The target was FliS, the flagellar secretion chaperone of Litorivicinus lipolyticus. Its binding site was a largely helical surface, where a hydrophobic patch of leucine, isoleucine and alanine lay among charged side chains, most of them basic.

Target sequence: MTQTNDSGVAHVTGTLAAKAYSNVNVSSQSGASKSRLILMLLDGALARMGAGEAAIQRKDFEAKATNLTRAMDITLALKASLDMESGGKLARNLKNVYDFVERTLLLVIARNDLEKLAQCRLHLNTIREGWVTVVDSELNPG

Starting minibinder, 88 residues: DEEESEEELEEILKAFDEDDKEIVEAFKEIYDEVMENGDPEARKEVIKYVRALAEFYERTDDKEELRRKFFKIFYKLIKIGAKSSPKQ

Computed backbone of the complex, before any changes:
Amino acid sequence: MTQTNDSGVAHVTGTLAAKAYSNVNVSSQSGASKSRLILMLLDGALARMGAGEAAIQRKDFEAKATNLTRAMDITLALKASLDMESGGKLARNLKNVYDFVERTLLLVIARNDLEKLAQCRLHLNTIREGWVTVVDSELNPG
Amino acid sequence: DEEESEEELEEILKAFDEDDKEIVEAFKEIYDEVMENGDPEARKEVIKYVRALAEFYERTDDKEELRRKFFKIFYKLIKIGAKSSPKQ
Repeated sequence: MTQTNDSGVAHVTGTLAAKAYSNVNVSSQSGASKSRLILMLLDGALARMGAGEAAIQRKDFEAKATNLTRAMDITLALKASLDMESGGKLARNLKNVYDFVERTLLLVIARNDLEKLAQCRLHLNTIREGWVTVVDSELNPG
Repeated sequence: DEEESEEELEEILKAFDEDDKEIVEAFKEIYDEVMENGDPEARKEVIKYVRALAEFYERTDDKEELRRKFFKIFYKLIKIGAKSSPKQ
């Protein structure tokens, strides 16, 4: 694994992904279902953060709270699904990022801090890009 | 009730570590804003939520559970503050 970014999650392999989320139980068809579920949650959280940003910019503070709270709920689900016993360094790094996102989104809701929201989106997108690679590998095994 | 609520909150906020310092400060800011400028119904709601947090705090030794309860209550305060006294 080549770690080239500040979050320690830039390069995710299928083996590392499986260990980090080994407790996630999806359909018995393949591990691809698990990796796709995690990617869908990451995409969902990022979409909610984008909607929250737009809501802050137009001063729609109800939409801000609704969307950013849902991003927090998704982030909590991602964190709660981590296998901290078997998941190694990747699980610990992911937990640290999710902890940061959870507390920072509350600050964004309270303070309309777009710079902090951008930080949350950057970190989560780095994780997402790693999972895209995992999902692509599962769909197109070489 | 307001004096008791503020004392309960100050005690609870001491339980949080340095990683949560900024979120604790933000919680206190909203609490103070509602107690100073909120309407009576908003103040009653905030007192009720702080009392609930205090009761939970007395019953639990689990810092992660306290942190989760705190985040849920913080969200409630944000909503109350936004409706009563929109943030500048």

The binder faced this site with its second and fourth helices, covering the target's Leu106, Leu107, Ile109 and Ala110. Nothing here was measured: the structures and the effects on binding were all computed. Each design was made from, and compared with, the best one up to that point, called the parent.

## Design 1: Arg67 to His

Arg67, on binder helix 4, sat near the like charges of the target's Lys79 and Arg103. Changing it to His was predicted to weaken binding greatly, and the starting design remained the parent. The variant could not be placed reliably on the target. Any relief of repulsion was apparently outweighed by losing arginine's reach or charge.

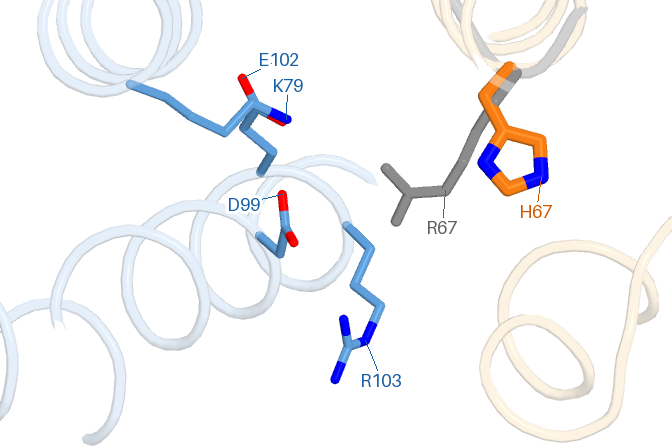
Arg67 (gray) to His (orange), overlaid on the parent's pose, with target Lys79, Asp99, Glu102 and Arg103 in blue. The close-ups each come from a single predicted structure, whose polar contacts are dashed; some don't hold up in repeat predictions, and the text doesn't count them.

## Design 2: Ile78 to Phe

Further along helix 4, Ile78 rested against the target's Ile109 and Ala110. With Phe there, predicted binding was greatly improved, and this design became the parent. The ring kept the same partners, and elsewhere binder Arg67 settled against target Asp99. A broader side chain probably covered this end of the hydrophobic patch more fully, as alanine leaves room for a bulky neighbor.

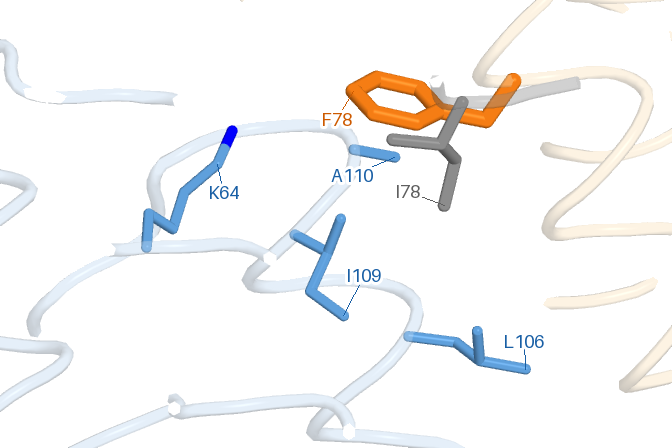
Ile78 to Phe, with target Lys64, Leu106, Ile109 and Ala110.

## Design 3: Positions 64, 68, 74 and 75

Helix 4 took four changes: Glu64 to Asp, Arg68 to Gln, Phe74 to Trp and Tyr75 to Phe. Glu64 had formed salt bridges with target Lys79 and Lys95, and Arg68 had touched target Leu76. Phe74 had covered target Leu106 and Ala110, and Tyr75 target Thr69 and Ile109.

The set was predicted to impair binding severely and was dropped. No dependable complex emerged, so the blame could not be divided, although each change looked chemically mild.

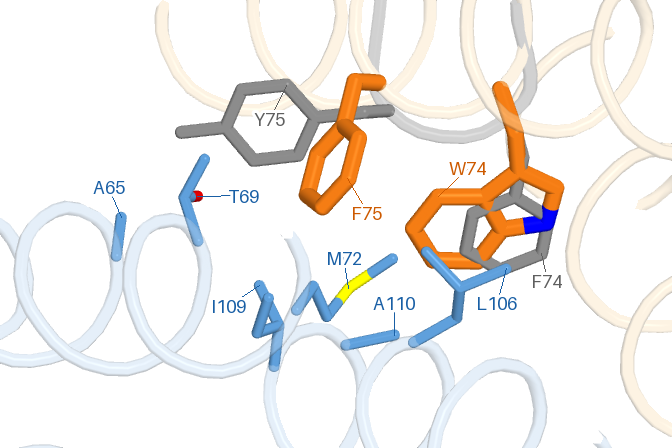
Tyr75 to Phe and Phe74 to Trp, near target Thr69, Leu106, Ile109 and Ala110.

## Design 4: Arg59 to Lys

Arg59, on binder helix 3, had no lasting contact with the target. Predicted binding was essentially unchanged with Lys, and the parent stayed. Lysine found no steady partner either, as might be expected of a swap that kept the charge outside the interface.

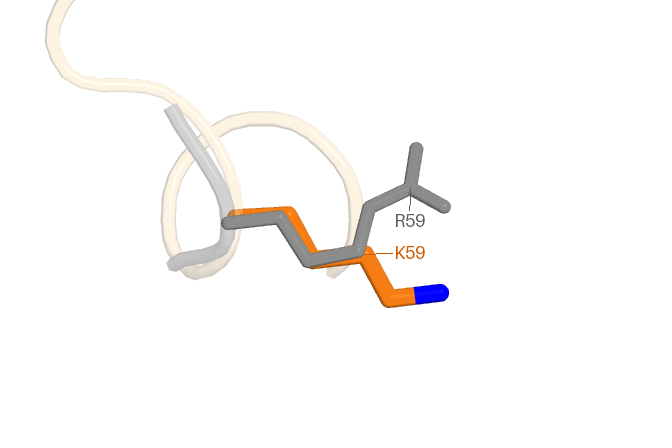
Arg59 to Lys, with no target residue near enough to draw.

## Design 5: Positions 64, 67, 71 and 87

This design combined Glu64 to Asp, Arg67 to Tyr, Phe71 to Leu and Lys87 to Leu. In the parent, Glu64 paired with target Lys79 and Lys95, while Arg67 formed salt bridges with target Asp99 and Glu102 and hydrogen bonded to the Asp99 backbone. Phe71 lay on target Glu102, Arg103 and Leu106, and Lys87 grazed target Phe61 and Asn112.

Predicted binding was sharply reduced, and none of the changes was kept. The binder had no credible placement. Disturbing several helix 4 contacts at once was a plausible cause.

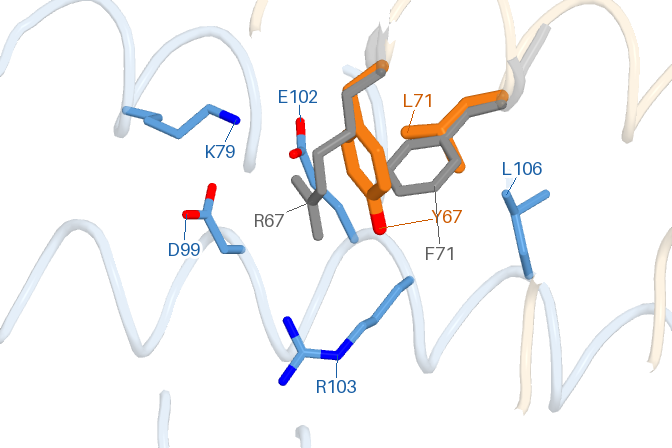
Arg67 to Tyr and Phe71 to Leu, overlaid on the parent's pose, with target Asp99, Glu102, Arg103 and Leu106.

## Design 6: Ile23 to Trp

Ile23, on binder helix 2, nestled against the target's Leu106 and Leu107. Trp in its place was predicted to diminish binding greatly and was discarded. The bound arrangement became uncertain. Isoleucine probably already filled the space over these leucines, leaving too little for an indole ring.

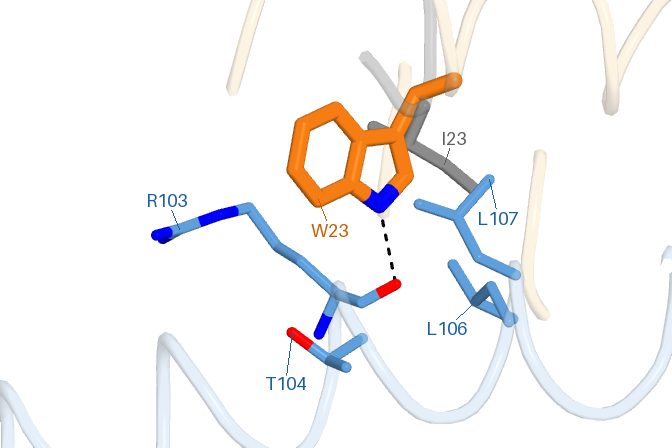
Ile23 to Trp, beside target Arg103, Thr104, Leu106 and Leu107.

## Design 7: Glu29 to Ile

Also on helix 2, Glu29 made a salt bridge with target Arg111. The change to Ile was predicted to weaken binding substantially, so Glu stayed. There was no trustworthy structure to inspect, but a hydrocarbon side chain cannot pair with arginine, and that loss may have loosened this edge of the interface.

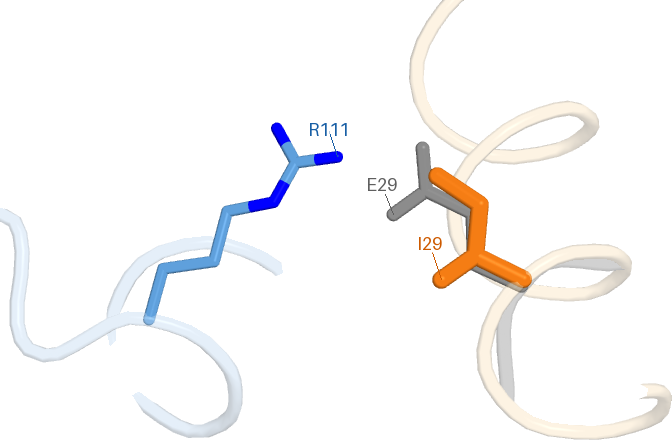
Glu29 to Ile, overlaid on the parent's pose, with target Arg111.

## Design 8: Arg67 to Lys

Lys replaced binder Arg67, keeping a positive charge at the position that engaged target Asp99 and Glu102. Predicted binding was greatly reduced, and the parent was retained. The variant lacked a well-defined binding mode. Charge alone thus seemed insufficient, perhaps because arginine's flat guanidinium group can donate hydrogen bonds across a wider span than lysine's amine.

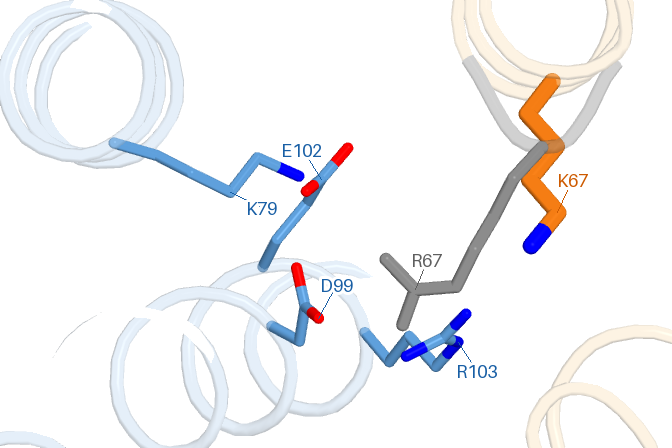
Arg67 to Lys, among target Lys79, Asp99, Glu102 and Arg103.

## Design 9: Glu22 to Arg

Glu22, on binder helix 2, leaned on target Leu107 and formed salt bridges with target Arg111 and Lys116. Reversing its charge with Arg was predicted to impair binding badly, and the change was dropped. No reliable complex was obtained, most likely because attraction to those basic residues had turned into repulsion.

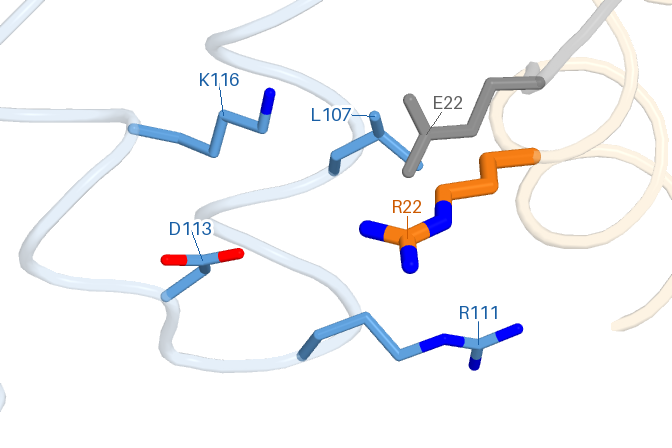
Glu22 to Arg, with target Leu107, Arg111, Asp113 and Lys116.

## Design 10: Tyr75 to Thr

Binder Tyr75 lay against the target's Thr69 and Ile109. Thr was predicted to diminish binding markedly and was not kept. It only brushed target Thr69 and Leu106, probably being too short to fill the space left by the ring.

Other contacts shifted too. Binder Ile23 met target Arg103 and binder Phe78 met target Lys64, but binder Glu64 lost its bridge to target Lys95, and binder Arg67 no longer packed against target Asp99.

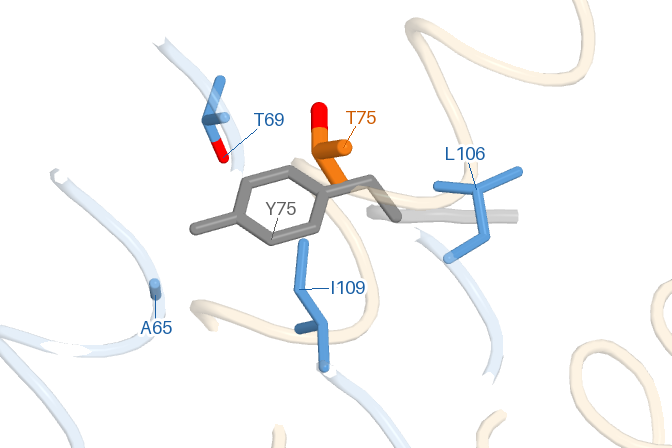
Tyr75 to Thr, near target Ala65, Thr69, Leu106 and Ile109.

## Design 11: Gln88 to Phe

The binder's C-terminal Gln88 made light contact with target Phe61, Lys64, Ile109 and Ala110. With Phe there, predicted binding was much reduced, and the parent stood. The ring merely skimmed target Ala110, and binder Arg67 lost its hydrogen bond to the backbone of target Asp99. The ring evidently found no pocket, though the local contacts did not explain so large an effect.

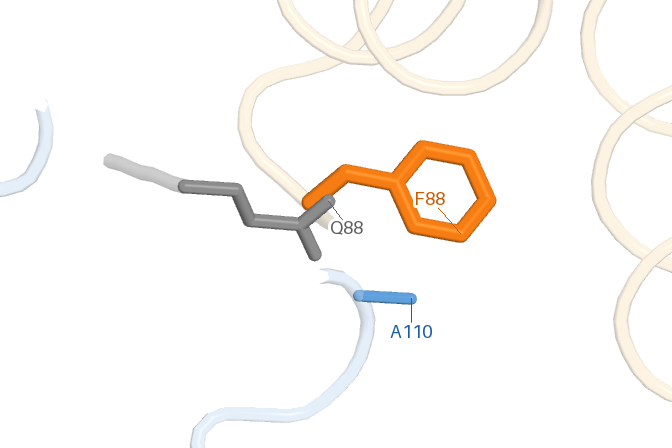
Gln88 to Phe, with the parent overlaid on the new pose, beside target Ala110.

## Design 12: Positions 19, 67, 71 and 88

Here the changes were Asp19 to Lys, Arg67 to Tyr, Phe71 to Leu and Gln88 to Asn. Asp19, in a binder loop, had a backbone hydrogen bond to target Arg103. Arg67 and Phe71 had held the target helix from Asp99 to Leu106, and Gln88 had rested lightly near target Lys64 and Ala110.

The combination was predicted to weaken binding drastically and was set aside. Its position on the target was unresolved. It shared Tyr67 and Leu71 with design 5, which cast suspicion on that pair without isolating either.

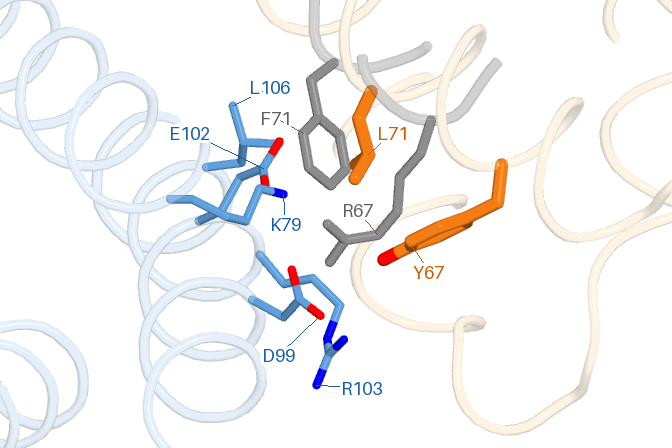
Arg67 to Tyr and Phe71 to Leu, with target Lys79, Asp99, Glu102, Arg103 and Leu106.

## Design 13: Ala26 to Val

Ala26, on binder helix 2, only just reached the target's Leu107 and Arg111. Val was predicted to strengthen binding, and this design, carrying both Val26 and Phe78, became the parent. Valine sat firmly against target Leu107. Its extra methyl groups probably closed a small gap beside the hydrophobic patch.

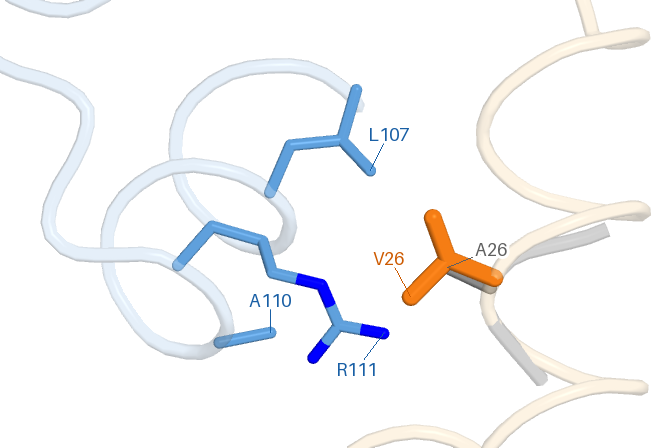
Ala26 to Val, facing target Leu107, Ala110 and Arg111.

## Design 14: Arg67 to Tyr

In the new parent, binder Arg67 still held target Asp99 through packing, a salt bridge and a hydrogen bond to its backbone. Tyr, this time on its own, was predicted to impair binding heavily and was rejected. The variant had no convincing docked structure, presumably because a neutral ring could not reproduce those interactions. This change alone could therefore have accounted for designs 5 and 12, though their other changes were not cleared.

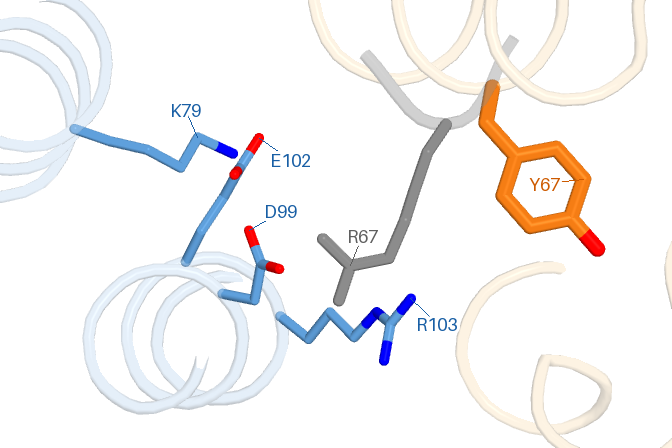
Arg67 to Tyr, among target Lys79, Asp99, Glu102 and Arg103.

## Design 15: Lys87 to Leu

Lys87, in the binder's tail, had a glancing contact with target Phe61. After the change to Leu, predicted binding was about unchanged, and Lys was retained. Leucine stayed at the fringe of target Phe61 and Asn112, probably too exposed for its hydrophobicity to matter.

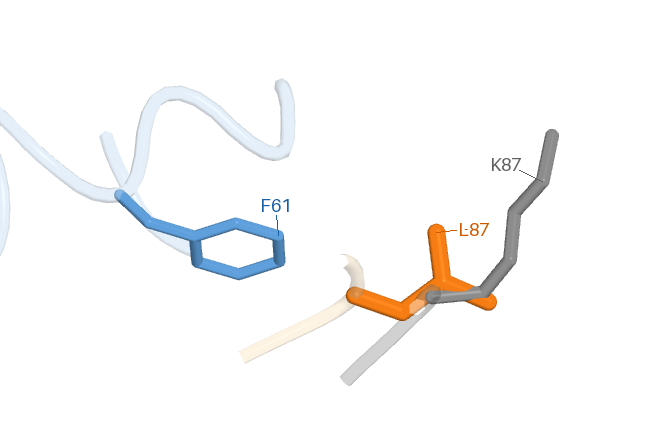
Lys87 to Leu, next to target Phe61.

## Design 16: Positions 30, 64, 68 and 88

Ile30 to Leu came together with Glu64 to Leu, Arg68 to Lys and Gln88 to Phe. Ile30, on helix 2, had no consistent target partner. Glu64 had bridged target Lys79 and Lys95, Arg68 had lain on target Leu76, and Gln88 had grazed target Phe61, Lys64 and Ala110.

Predicted binding was greatly reduced, and the parent was kept. The complex could not be modelled with confidence. Removing the charge at binder position 64 was one plausible cause, and Phe88, already unfavorable alone, was another.

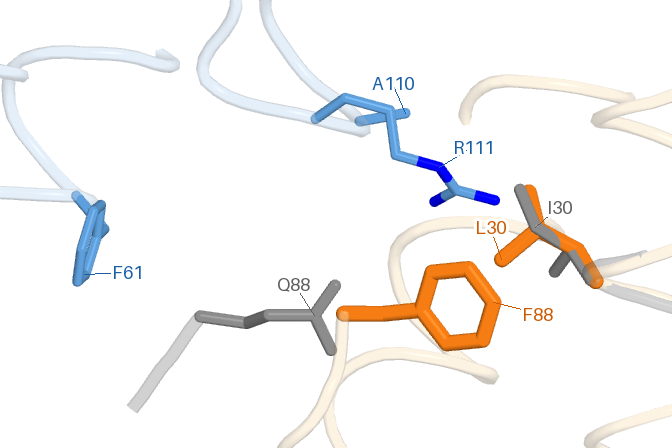
Gln88 to Phe and Ile30 to Leu, overlaid on the parent's pose, with target Phe61, Ala110 and Arg111.

## Design 17: Tyr75 to Phe

This change removed only the hydroxyl from binder Tyr75, which contacted target Thr69 and Ile109. It was predicted to diminish binding steeply and was not carried forward. Phe kept just a faint touch on target Thr69, and binder Glu29 lost its salt bridge to target Arg111. Taken with the Thr variant, this suggested that the position needed tyrosine's full length, with a polar tip at the end of the ring.

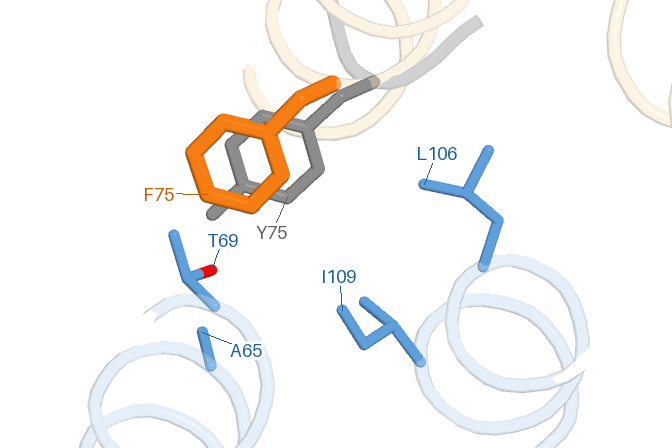
Tyr75 to Phe, near target Ala65, Thr69, Leu106 and Ile109.

## Design 18: Phe71 to Met

Phe71, on binder helix 4, spread over target Glu102, Arg103 and Leu106. Met was predicted to weaken binding, so Phe stayed. Methionine reached the same residues, and binder Ile23 gained contact with target Arg103. However, binder Glu29 lost its bridge to target Arg111, and binder Tyr75 its packing on target Ile109. A flexible chain may have positioned the helices less firmly than the rigid ring.

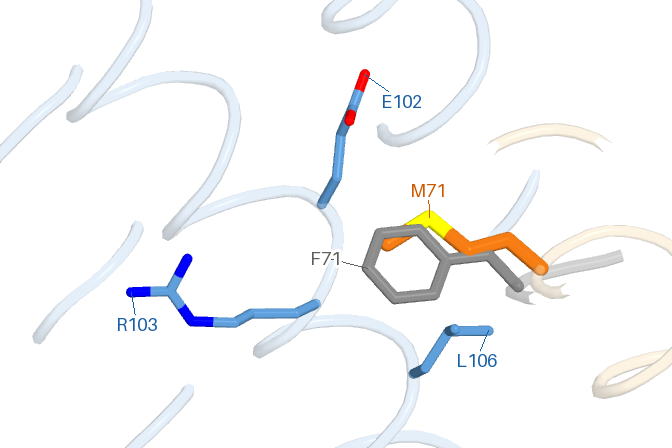
Phe71 to Met, against target Glu102, Arg103 and Leu106.

## Design 19: Positions 59, 76, 78 and 88

This design changed Arg59 to Lys, Lys76 to Glu, Phe78 to Trp and Gln88 to Asn. Neither Arg59 nor Lys76, on helix 4, had a stable target contact. Phe78 had covered target Ile109 and Ala110, and Gln88 had brushed target Phe61, Lys64 and Ala110.

Together the changes were predicted to boost binding, and all were kept. Trp78 retained the earlier contacts and extended to target Lys64 and Ala65, while Asn88 made a backbone hydrogen bond to target Lys64. Binder Lys59 and Glu76 found no steady partners. The wider ring and the new hydrogen bond were plausible contributors, but neither was isolated, and Glu76 might also have suited the basic site from a distance.

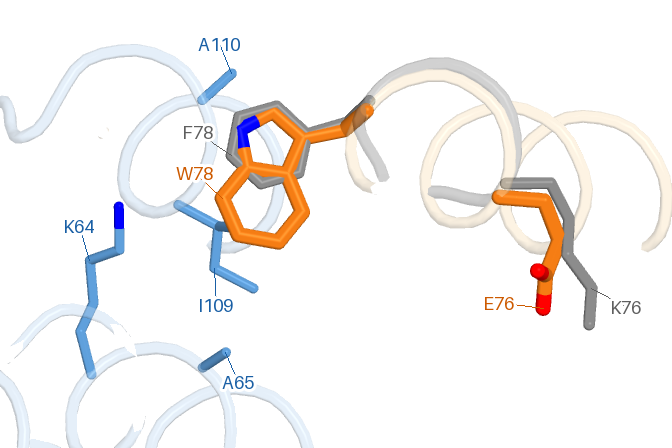
Phe78 to Trp and Lys76 to Glu, with target Lys64, Ala65, Ile109 and Ala110.

## What the predictions favored

Design 19 was the best overall, carrying Ala26 to Val, Arg59 to Lys, Lys76 to Glu, Ile78 to Trp and Gln88 to Asn. Its interface was modelled with confidence, and its predicted binding was greatly improved over the start.

Final sequence: DEEESEEELEEILKAFDEDDKEIVEVFKEIYDEVMENGDPEARKEVIKYVRALAEFYEKTDDKEELRRKFFKIFYELWKIGAKSSPKN

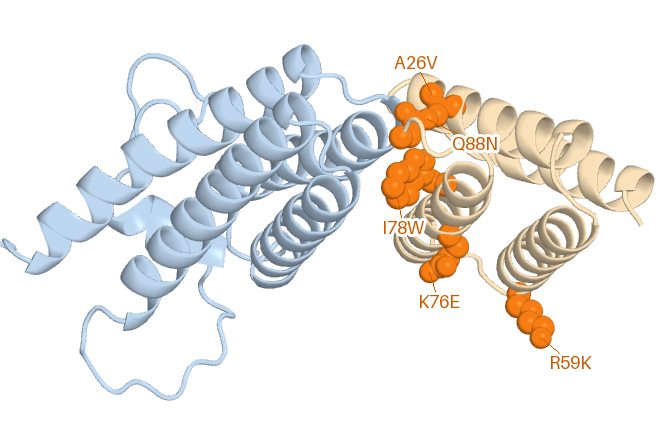
The whole final complex, with the target pale blue, the binder pale orange and side chains that differ from the start as orange spheres.

The predictions favored a closely fitted hydrophobic cover over the target's Leu106, Leu107, Ile109 and Ala110. On binder helix 2, that meant moderate aliphatic side chains, Ile23 and Val26. On helix 4 it meant aromatics: Phe71, Phe74 (never changed alone), Tyr75 with its hydroxyl, and a large ring at 78.

Around that core, they favored matched charges. Binder Glu22 and Glu29 faced target Lys116 and Arg111, and binder Arg67 engaged target Asp99 and Glu102 despite the positive charges nearby. Binder Asp20 also paired with target Arg103, and binder Glu64 with target Lys79 and Lys95, although neither was tested separately.

Binder positions 59 and 87 tolerated the swaps tried. The changes to avoid, by these predictions, were replacing Arg67 even with Lys, removing or reversing the negative charges at 22 and 29, trimming Tyr75, trading the ring at 71 for Met, and placing Trp at 23 or Phe at 88.